# Side chains at the interface of a RelE minibinder

Our target was the addiction module toxin RelE, from Gammaproteobacteria.

Target sequence: MSHAIEFIETPTFTRQIQAIATDDELKELQRTLIAQPDKGDLIQGTGGLRKIRMALGNQGKSGGARVIYFLATAERIYLILAYPKSVKDSLTPAEKAALKTLTHQLKGEVSK

Starting minibinder sequence: MKITIKELKIILKMWEILSGGKSDPDKLEYESKEDEDGILHIKLFPDGDPESELTVRIRSIPKQ

Predicted structure:
Amino acid sequence: MSHAIEFIETPTFTRQIQAIATDDELKELQRTLIAQPDKGDLIQGTGGLRKIRMALGNQGKSGGARVIYFLATAERIYLILAYPKSVKDSLTPAEKAALKTLTHQLKGEVSK
Amino acid sequence: MKITIKELKIILKMWEILSGGKSDPDKLEYESKEDEDGILHIKLFPDGDPESELTVRIRSIPKQ
């Protein structure tokens, strides 16, 4: 039985999150996901990615950032993308197709 | 520097994905560093090219 959840950031996520949030804000999201890993809504057409809002400073839920993640196992979460909701409302079909390829490759890790 | 075998396998898989499967694994170079907050930083250099550096961060948080 694992005593921890591993959060693995893609290079894109790291670049994006460092531009928009403090590490304390990221840690708060990570603690939320520890409490309820499947809290984010599934995104159709991506092979299992989820989206969840992250609060930024005093802006509240509607003004925060969107985090895209993959719940690979109960103890392993991949953090894929982060962006302010004001910058991007939804993923395009082409983006969803590319992300589906990524999740398929990541699922090859899960059977271990 | 301390990395589990499971973390190493994840890093190698991420490298395969990020390189598009075209890189020679004998040319893969990496650096690993744990910062003061316990975050593991893995720098990958696909095909040994220092200009192609990619960074993967890993944070493990206890469930309690």
């Amino acid at each position: 039985m694992s005593h921890a959840i591993e959060f693995i950031e893609t290079p894109t996520f790291t670049r994006q999150i460092q531009a928009i949030a403090t590490d304390d804000e990221l840690k708060e999201l990570q603690r939320t996901l520890i409490a309820q890993p499947d809290k984010g809504d599934l995104i159709q057409g991506t092979g299992g990615l989820r989206k969840i809002r992250m609060a930024l400073g005093n802006q509240g839920k509607s003004g925060g950032a969107r985090v895209i993640y993959f719940l690979a196992t109960a103890e392993r979460i991949y953090l894929i993308l982060a962006y302010p909701k004001s910058v991007k409302d939804s993923l395009t079909p082409a983006e969803k197709a590319a992300l589906k390829t990524l999740t398929h490759q990541l699922k090859g890790e899960v059977s271990k | 520097m301390k990395i589990t075998i499971k973390e190493l396998k994840i890093i190698l898989k991420m490298w395969e994905i990020l390189s598009g499967g075209k890189s020679d694994p004998d040319k893969l170079e990496y650096e690993s560093k744990e910062d003061e907050d316990g975050i593991l930083h893995i720098k990958l250099f696909p095909d040994g090219d220092p200009e192609s550096e990619l960074t993967v961060r890993i944070r493990s948080i206890p469930k309690q």

Nothing here was measured experimentally: both the structures and the effects on binding were computational predictions.

## 1. Positions 7 and 32

We began with aspartate in place of Glu7, in the binder's first helix, and alanine in place of Ser32, in its first strand. Glu7 had sat near the similarly charged target Glu6, while Ser32 had no lasting target contact.

The pair was predicted to be helpful, and this variant became the working design. The binder shifted, and its Asp7 formed a salt bridge with target Arg76, though near target Glu109. Binder Lys6 now met that glutamate, and binder Ile10 moved onto target Leu106. Better charge pairing may have contributed, but neither replacement was tested alone.

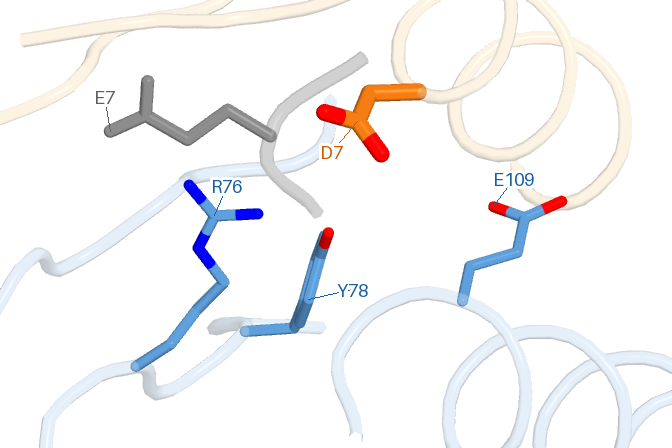
Aspartate (orange) in place of Glu7 (gray), with target Arg76, Tyr78 and Glu109 (blue) and the old binder overlaid on the new pose. The close-ups each come from a single predicted structure, whose polar contacts are dashed; only those that persist from model to model count as bonds in the text.

## 2. Positions 7 and 50

Next came glutamate in place of Asp7, the partner of target Arg76, and isoleucine in place of Pro50, a loop residue without steady target contact.

The calculation disfavored this variant. The pose moved, and binder Glu7 lay beside target Glu6 without the salt bridge. Repulsion was a plausible cause, although removing proline could also have loosened the loop.

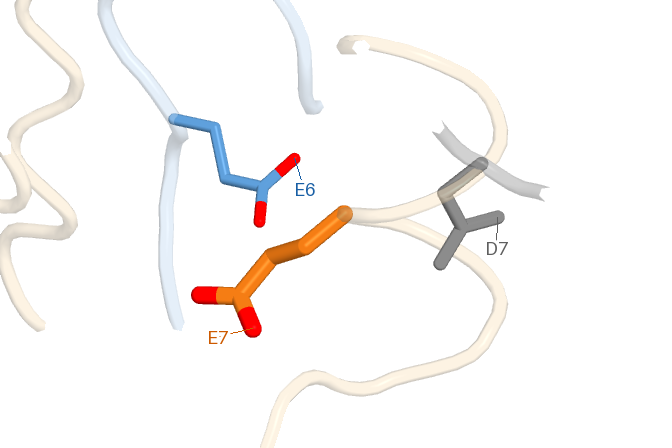
Glutamate in place of Asp7 near target Glu6, with the old binder overlaid on the new pose.

## 3. Positions 6 and 57

Here we had tyrosine in place of Lys6 and lysine in place of Arg57. Both old residues made salt bridges: Lys6 with target Glu109, and Arg57, on the binder's third strand, with target Glu9. Arg57 also shared a backbone hydrogen bond with that glutamate and rested against target Thr14.

These replacements were expected to hurt and were dropped. Tyr6 only grazed target Glu109, while Lys57 kept the backbone bond but lost target Thr14. Both salt bridges disappeared, suggesting that positive charge alone could not stand in for arginine's reach and shape.

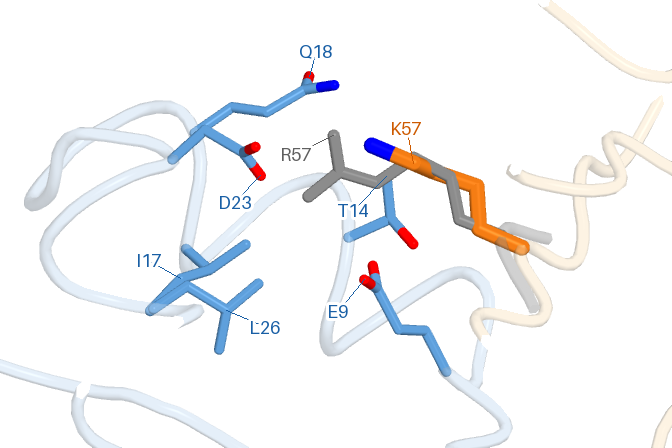
Lysine in place of Arg57, with target Glu9, Thr14 and their neighbors.

## 4. Positions 10 and 54

What about methionine in place of Ile10, with arginine in place of Leu54? Ile10 had leaned on target Leu106, and Leu54, in the third strand, on target Pro11.

The combination was predicted to be harmful, so the working design stood. Both contacts survived, and binder Met10 even added target Gln105. The contacts did not explain this result.

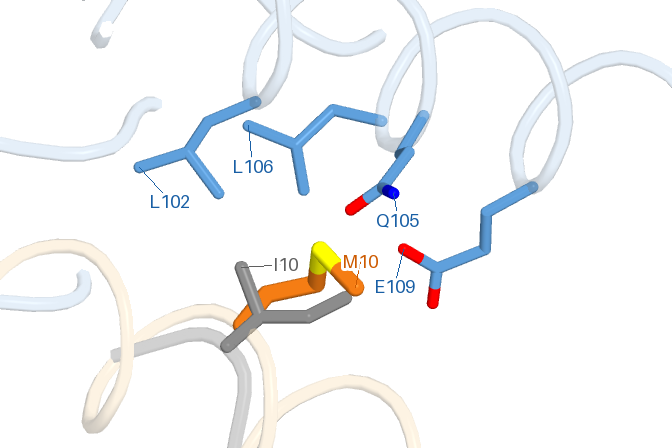
Methionine in place of Ile10, with target Leu102, Gln105, Leu106 and Glu109.

## 5. Positions 59 and 63

This variant put proline in place of Arg59 and glutamate in place of Lys63. Arg59, in the third strand, had bonded to the backbone of target Phe7 and made a salt bridge with target Asp23 and a hydrogen bond with target Gln30. Lys63, in the binder's tail, had bonded to the backbone of target His3 and paired with target Glu75.

The calculation strongly disfavored it, and no reliable pose emerged. Proline has no backbone amide hydrogen to donate, and glutamate would have faced another acid, so either could have been responsible.

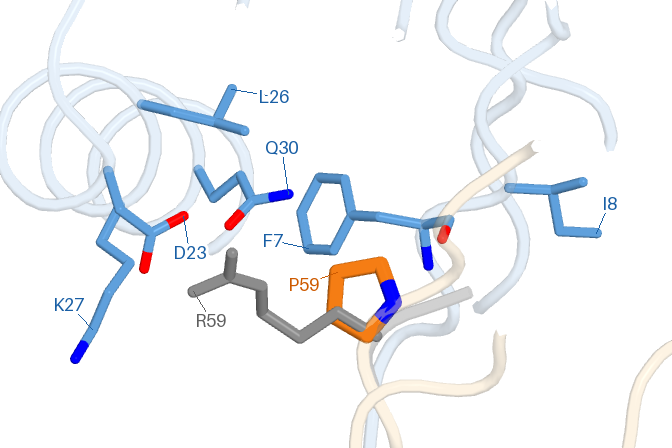
Proline in place of Arg59, overlaid on the earlier pose near target Phe7, Asp23, Lys27 and Gln30.

## 6. Position 57

Then came a single replacement, glutamate in place of Arg57, the residue paired with target Glu9.

It was expected to hurt badly. The backbone bond and the packing against target Glu9 and Thr14 remained, but the salt bridge gave way to two neighboring negative charges, and the pose shifted. With only one residue changed, we could reasonably suspect the charge reversal.

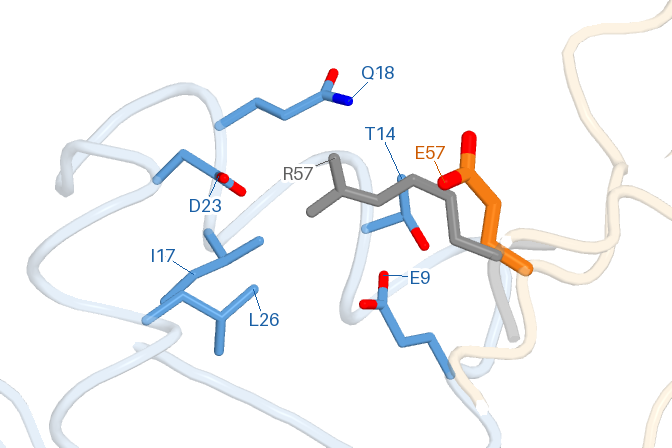
Glutamate in place of Arg57, with target Glu9, Thr14 and Asp23.

## 7. Positions 57 and 59

Two strand residues changed together, with glycine in place of Arg57 and lysine in place of Arg59. Their salt-bridge partners had been target Glu9 and Asp23, respectively.

This was predicted to be very harmful, and the binder could not be placed with confidence. Glycine removes the side chain and makes a strand more flexible, which may have weakened the pairing. The lysine's share remained unknown.

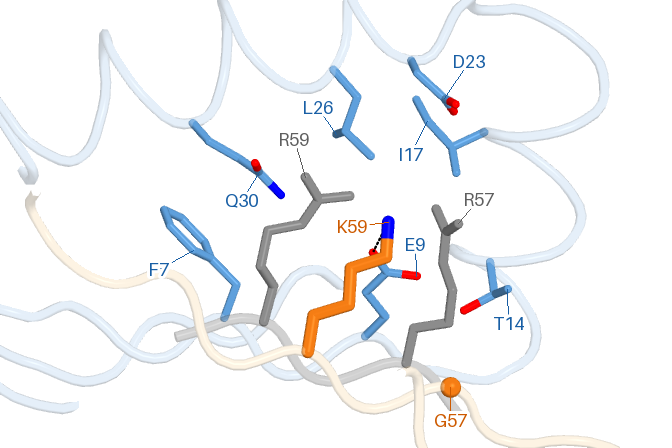
Glycine in place of Arg57 and lysine in place of Arg59, with target Phe7, Glu9, Asp23 and Gln30.

## 8. Positions 57 and 58

The next variant carried histidine in place of Arg57 and aspartate in place of Ile58. These strand neighbors had rested against target Glu9 and Ile8, respectively.

It was heavily disfavored by the calculation, leaving no trustworthy pose to inspect. Histidine, shorter and mostly neutral, probably could not maintain the salt bridge, while aspartate would have brought a charge to a hydrophobic contact.

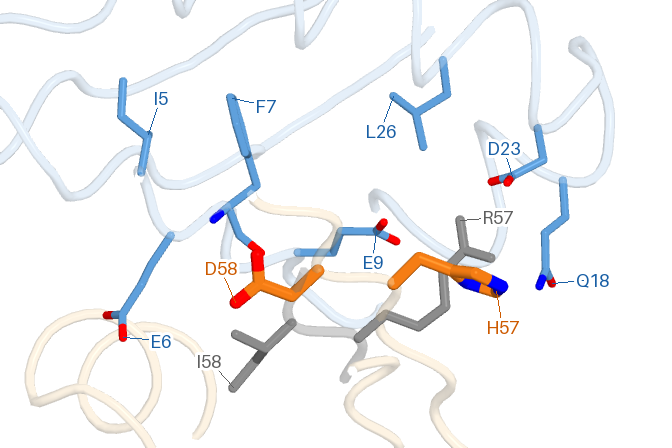
Histidine in place of Arg57 and aspartate in place of Ile58, overlaid on the earlier pose near target Glu6, Phe7 and Glu9.

## 9. Position 61

Farther along the strand, we had aspartate in place of Ile61. The isoleucine had nestled against target Phe7, Gln30 and Ile34, with a backbone hydrogen bond to target Ile5.

The replacement was expected to hurt and was set aside. Asp61 merely brushed target Ala4, Ile5 and Ile34, the backbone bond was gone, and the binder shifted. This largely nonpolar patch probably offered little compensation for taking a carboxylate out of water.

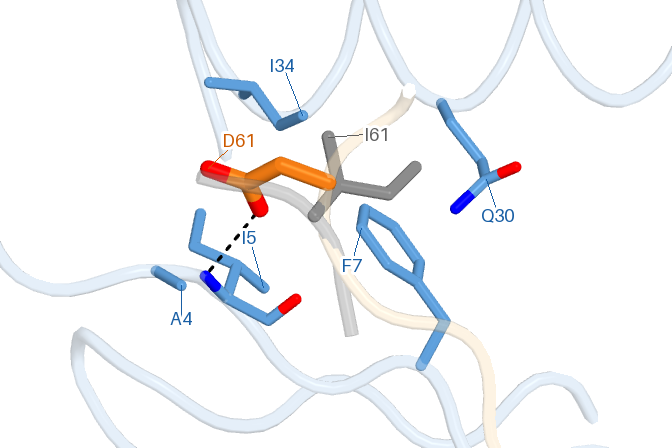
Aspartate in place of Ile61, with target Ala4, Ile5, Phe7, Gln30 and Ile34.

## 10. Position 13

Back in the helix, the binder received asparagine in place of Lys13, which had lain against target Leu102.

The calculation disfavored the change. Asn13 touched target Glu109 instead, while binder Lys6 lost that residue and binder Ile10 lost target Leu106. Remember that much of lysine is hydrocarbon: its long stem may have supplied packing that asparagine could not.

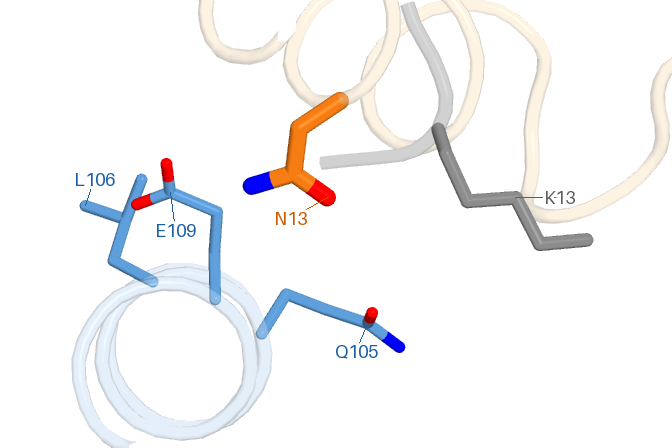
Asparagine in place of Lys13 near target Gln105, Leu106 and Glu109, with the old binder overlaid on the new pose.

## 11. Positions 61 and 63

Now we had glutamate in place of Ile61 and serine in place of Lys63. Ile61 had covered target Phe7, Gln30 and Ile34, and Lys63 had run along target His3 to Ile5 while pairing with target Glu75.

Together they were predicted to be very harmful. Glu61 kept its backbone bond and its packing on target Phe7 and Ile34. Ser63 bonded to the backbone of target Met1, but the lysine's contacts were lost. Charge on a nonpolar patch and a less secure tail may both have mattered.

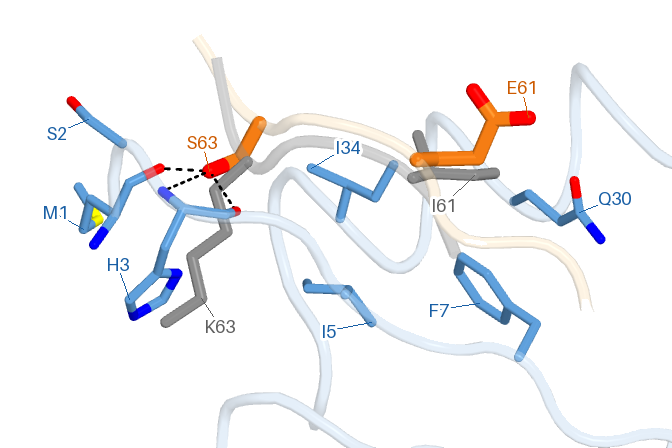
Glutamate in place of Ile61 and serine in place of Lys63, with target Met1, His3, Phe7 and Ile34.

## 12. Position 57

How would tyrosine in place of Arg57 fare? The arginine had offered packing against target Glu9 and Thr14 as well as its salt bridge.

The calculation strongly disfavored tyrosine and gave no dependable pose. A bulky, neutral ring apparently could not substitute for a flexible, positively charged side chain.

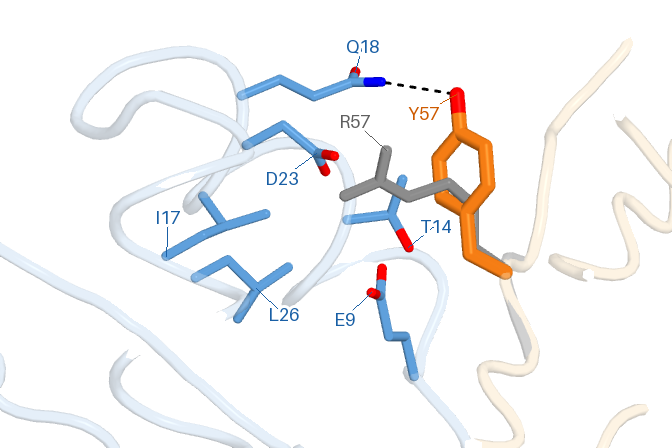
Tyrosine in place of Arg57, with target Glu9, Thr14 and Gln18.

## 13. Positions 57 and 63

Tyrosine in place of Arg57 then appeared alongside tyrosine in place of Lys63. The old residues had formed salt bridges with target Glu9 and Glu75.

This variant was expected to hurt greatly, and its placement was again uncertain. Since Tyr57 alone had done much the same, we learned little about binder position 63. The working design was still the first variant.

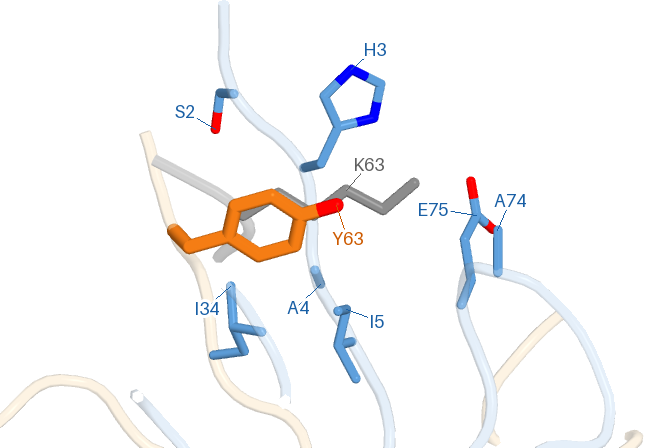
Tyrosine in place of Lys63, with target His3, Ile5 and Glu75.

## 14. Position 5

Near the start of the helix came leucine in place of the binder's Ile5, which had no persistent contact with the target.

It was predicted to be helpful and entered the working design. Leu5 made no steady contact either, and binder Lys6 lost its packing against target Glu109, so the contacts offered no explanation. Leucine's greater preference for helices was one possibility.

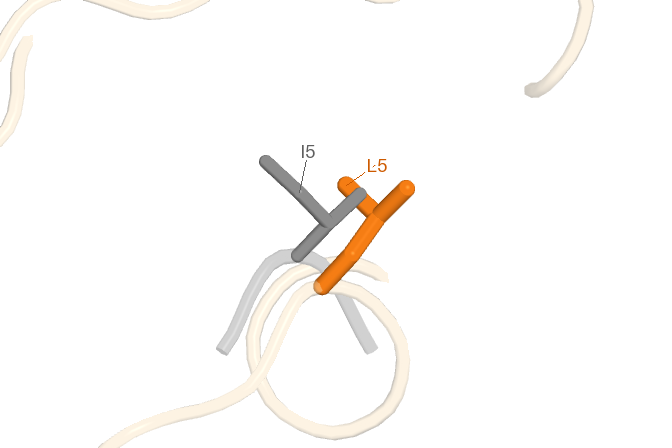
Leucine in place of binder Ile5, with no target residue close enough to draw.

## 15. Position 52

This variant placed lysine in place of Ser52, a binder loop residue with no regular partner on the target.

The calculation favored it, and it was carried forward. Lys52 found no partner either, and binder Leu18 lost contact with target Thr12. Any benefit was presumably indirect, perhaps through the loop's conformation or the binder's overall charge.

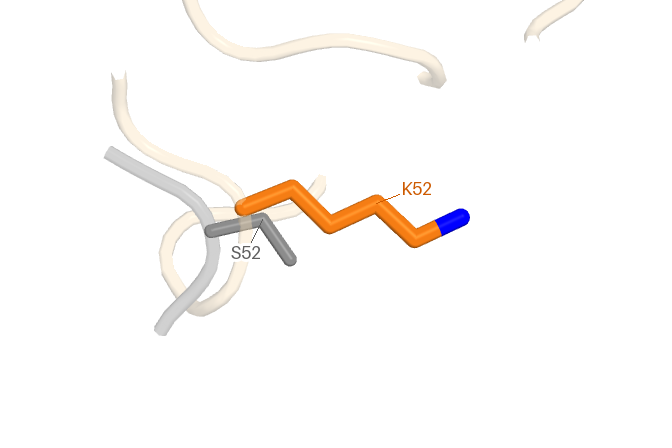
Lysine in place of Ser52, with no target residue near enough to show.

## 16. Positions 7 and 17

Within the helix, we had glutamate in place of Asp7 and valine in place of Ile17. Asp7 had paired with target Arg76, while the binder's Ile17 had touched target Glu95, Ala98, Leu99 and Leu102.

The pair was expected to help and joined the working design. Glu7 kept the salt bridge, hydrogen-bonded to target Tyr78 and packed against target Val110, whereas Val17 retained only target Ala98. Binder Thr4 and Lys6 gained contacts with target Glu109, although Lys6 also approached the like charge of target Lys112.

You may recall that glutamate sat beside target Glu6 in the second variant. Its extra length seemed useful in this setting, but the accompanying replacements differed, so it could not take sole credit.

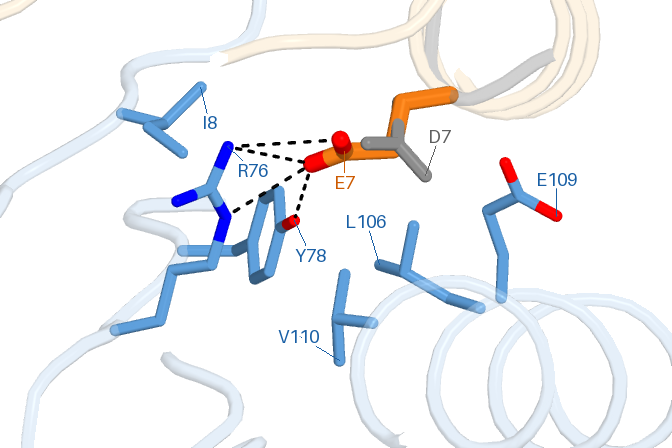
Glutamate in place of Asp7, with target Arg76, Tyr78 and Val110.

## 17. Positions 55 and 63

Then we had tyrosine in place of Thr55 and isoleucine in place of Lys63. Thr55, in the third strand, had only skimmed target Thr10, Pro11 and Thr14. Lys63 still lay against target His3 and Ile5, by now without its salt bridge.

The variant was disfavored by the calculation and was not kept. Both positions retained their contacts, and binder Lys6 even escaped the nearby charge of target Lys112, so the interface gave no clear reason.

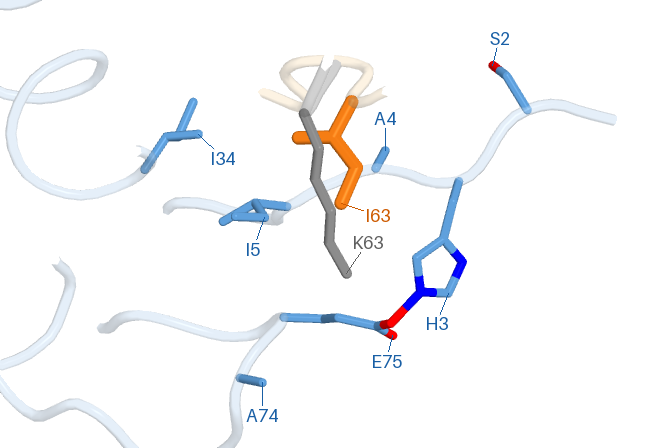
Isoleucine in place of Lys63, with target His3, Ile5 and Glu75.

## What this target wanted from a binder

The best design overall was variant 16, which the calculation strongly favored over the start and modelled with a confident interface. It carried Leu5, Val17, Ala32 and Lys52, with position 7 back at glutamate.

Final sequence: MKITLKELKIILKMWEVLSGGKSDPDKLEYEAKEDEDGILHIKLFPDGDPEKELTVRIRSIPKQ

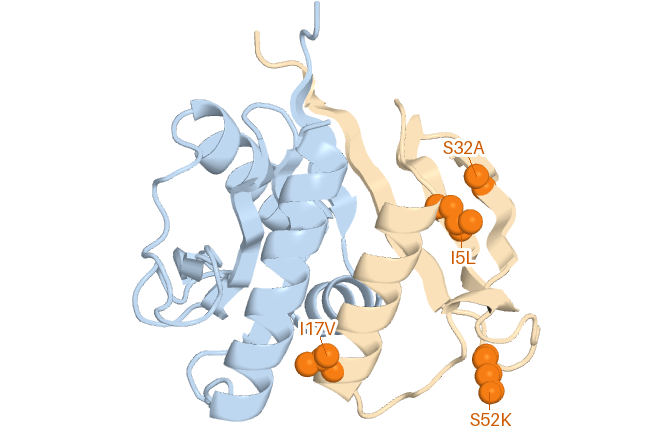
The final complex, with the target pale blue, the binder pale orange and side chains that differ from the start as orange spheres.

So what should you take away? The predictions favored a binder strand paired with the target's backbone through binder positions 57, 59 and 61, continuing into the tail at 63. Arginine at 57, facing target Glu9, had the clearest support, followed by hydrophobic isoleucine at 61, against target Phe7 and Ile34. Binder Ile58, Arg59 and Lys63 also looked worth keeping, although they were changed only alongside other residues.

On the helix, the predictions favored an acid at binder position 7 that could reach target Arg76, and a long side chain at 13 against target Leu102. Nonpolar binder residues Ile10, Ile11, Met14 and Leu18 covered a target surface that included Tyr78, Ile80, Leu81, Leu102 and Leu106.

The calculations argued against acids at binder positions 57 and 61, tyrosine at 57, asparagine at 13 and, less directly, proline or glycine in the pairing strand. They also favored leucine at 5 and lysine at 52, so positions without steady target contact deserved attention too.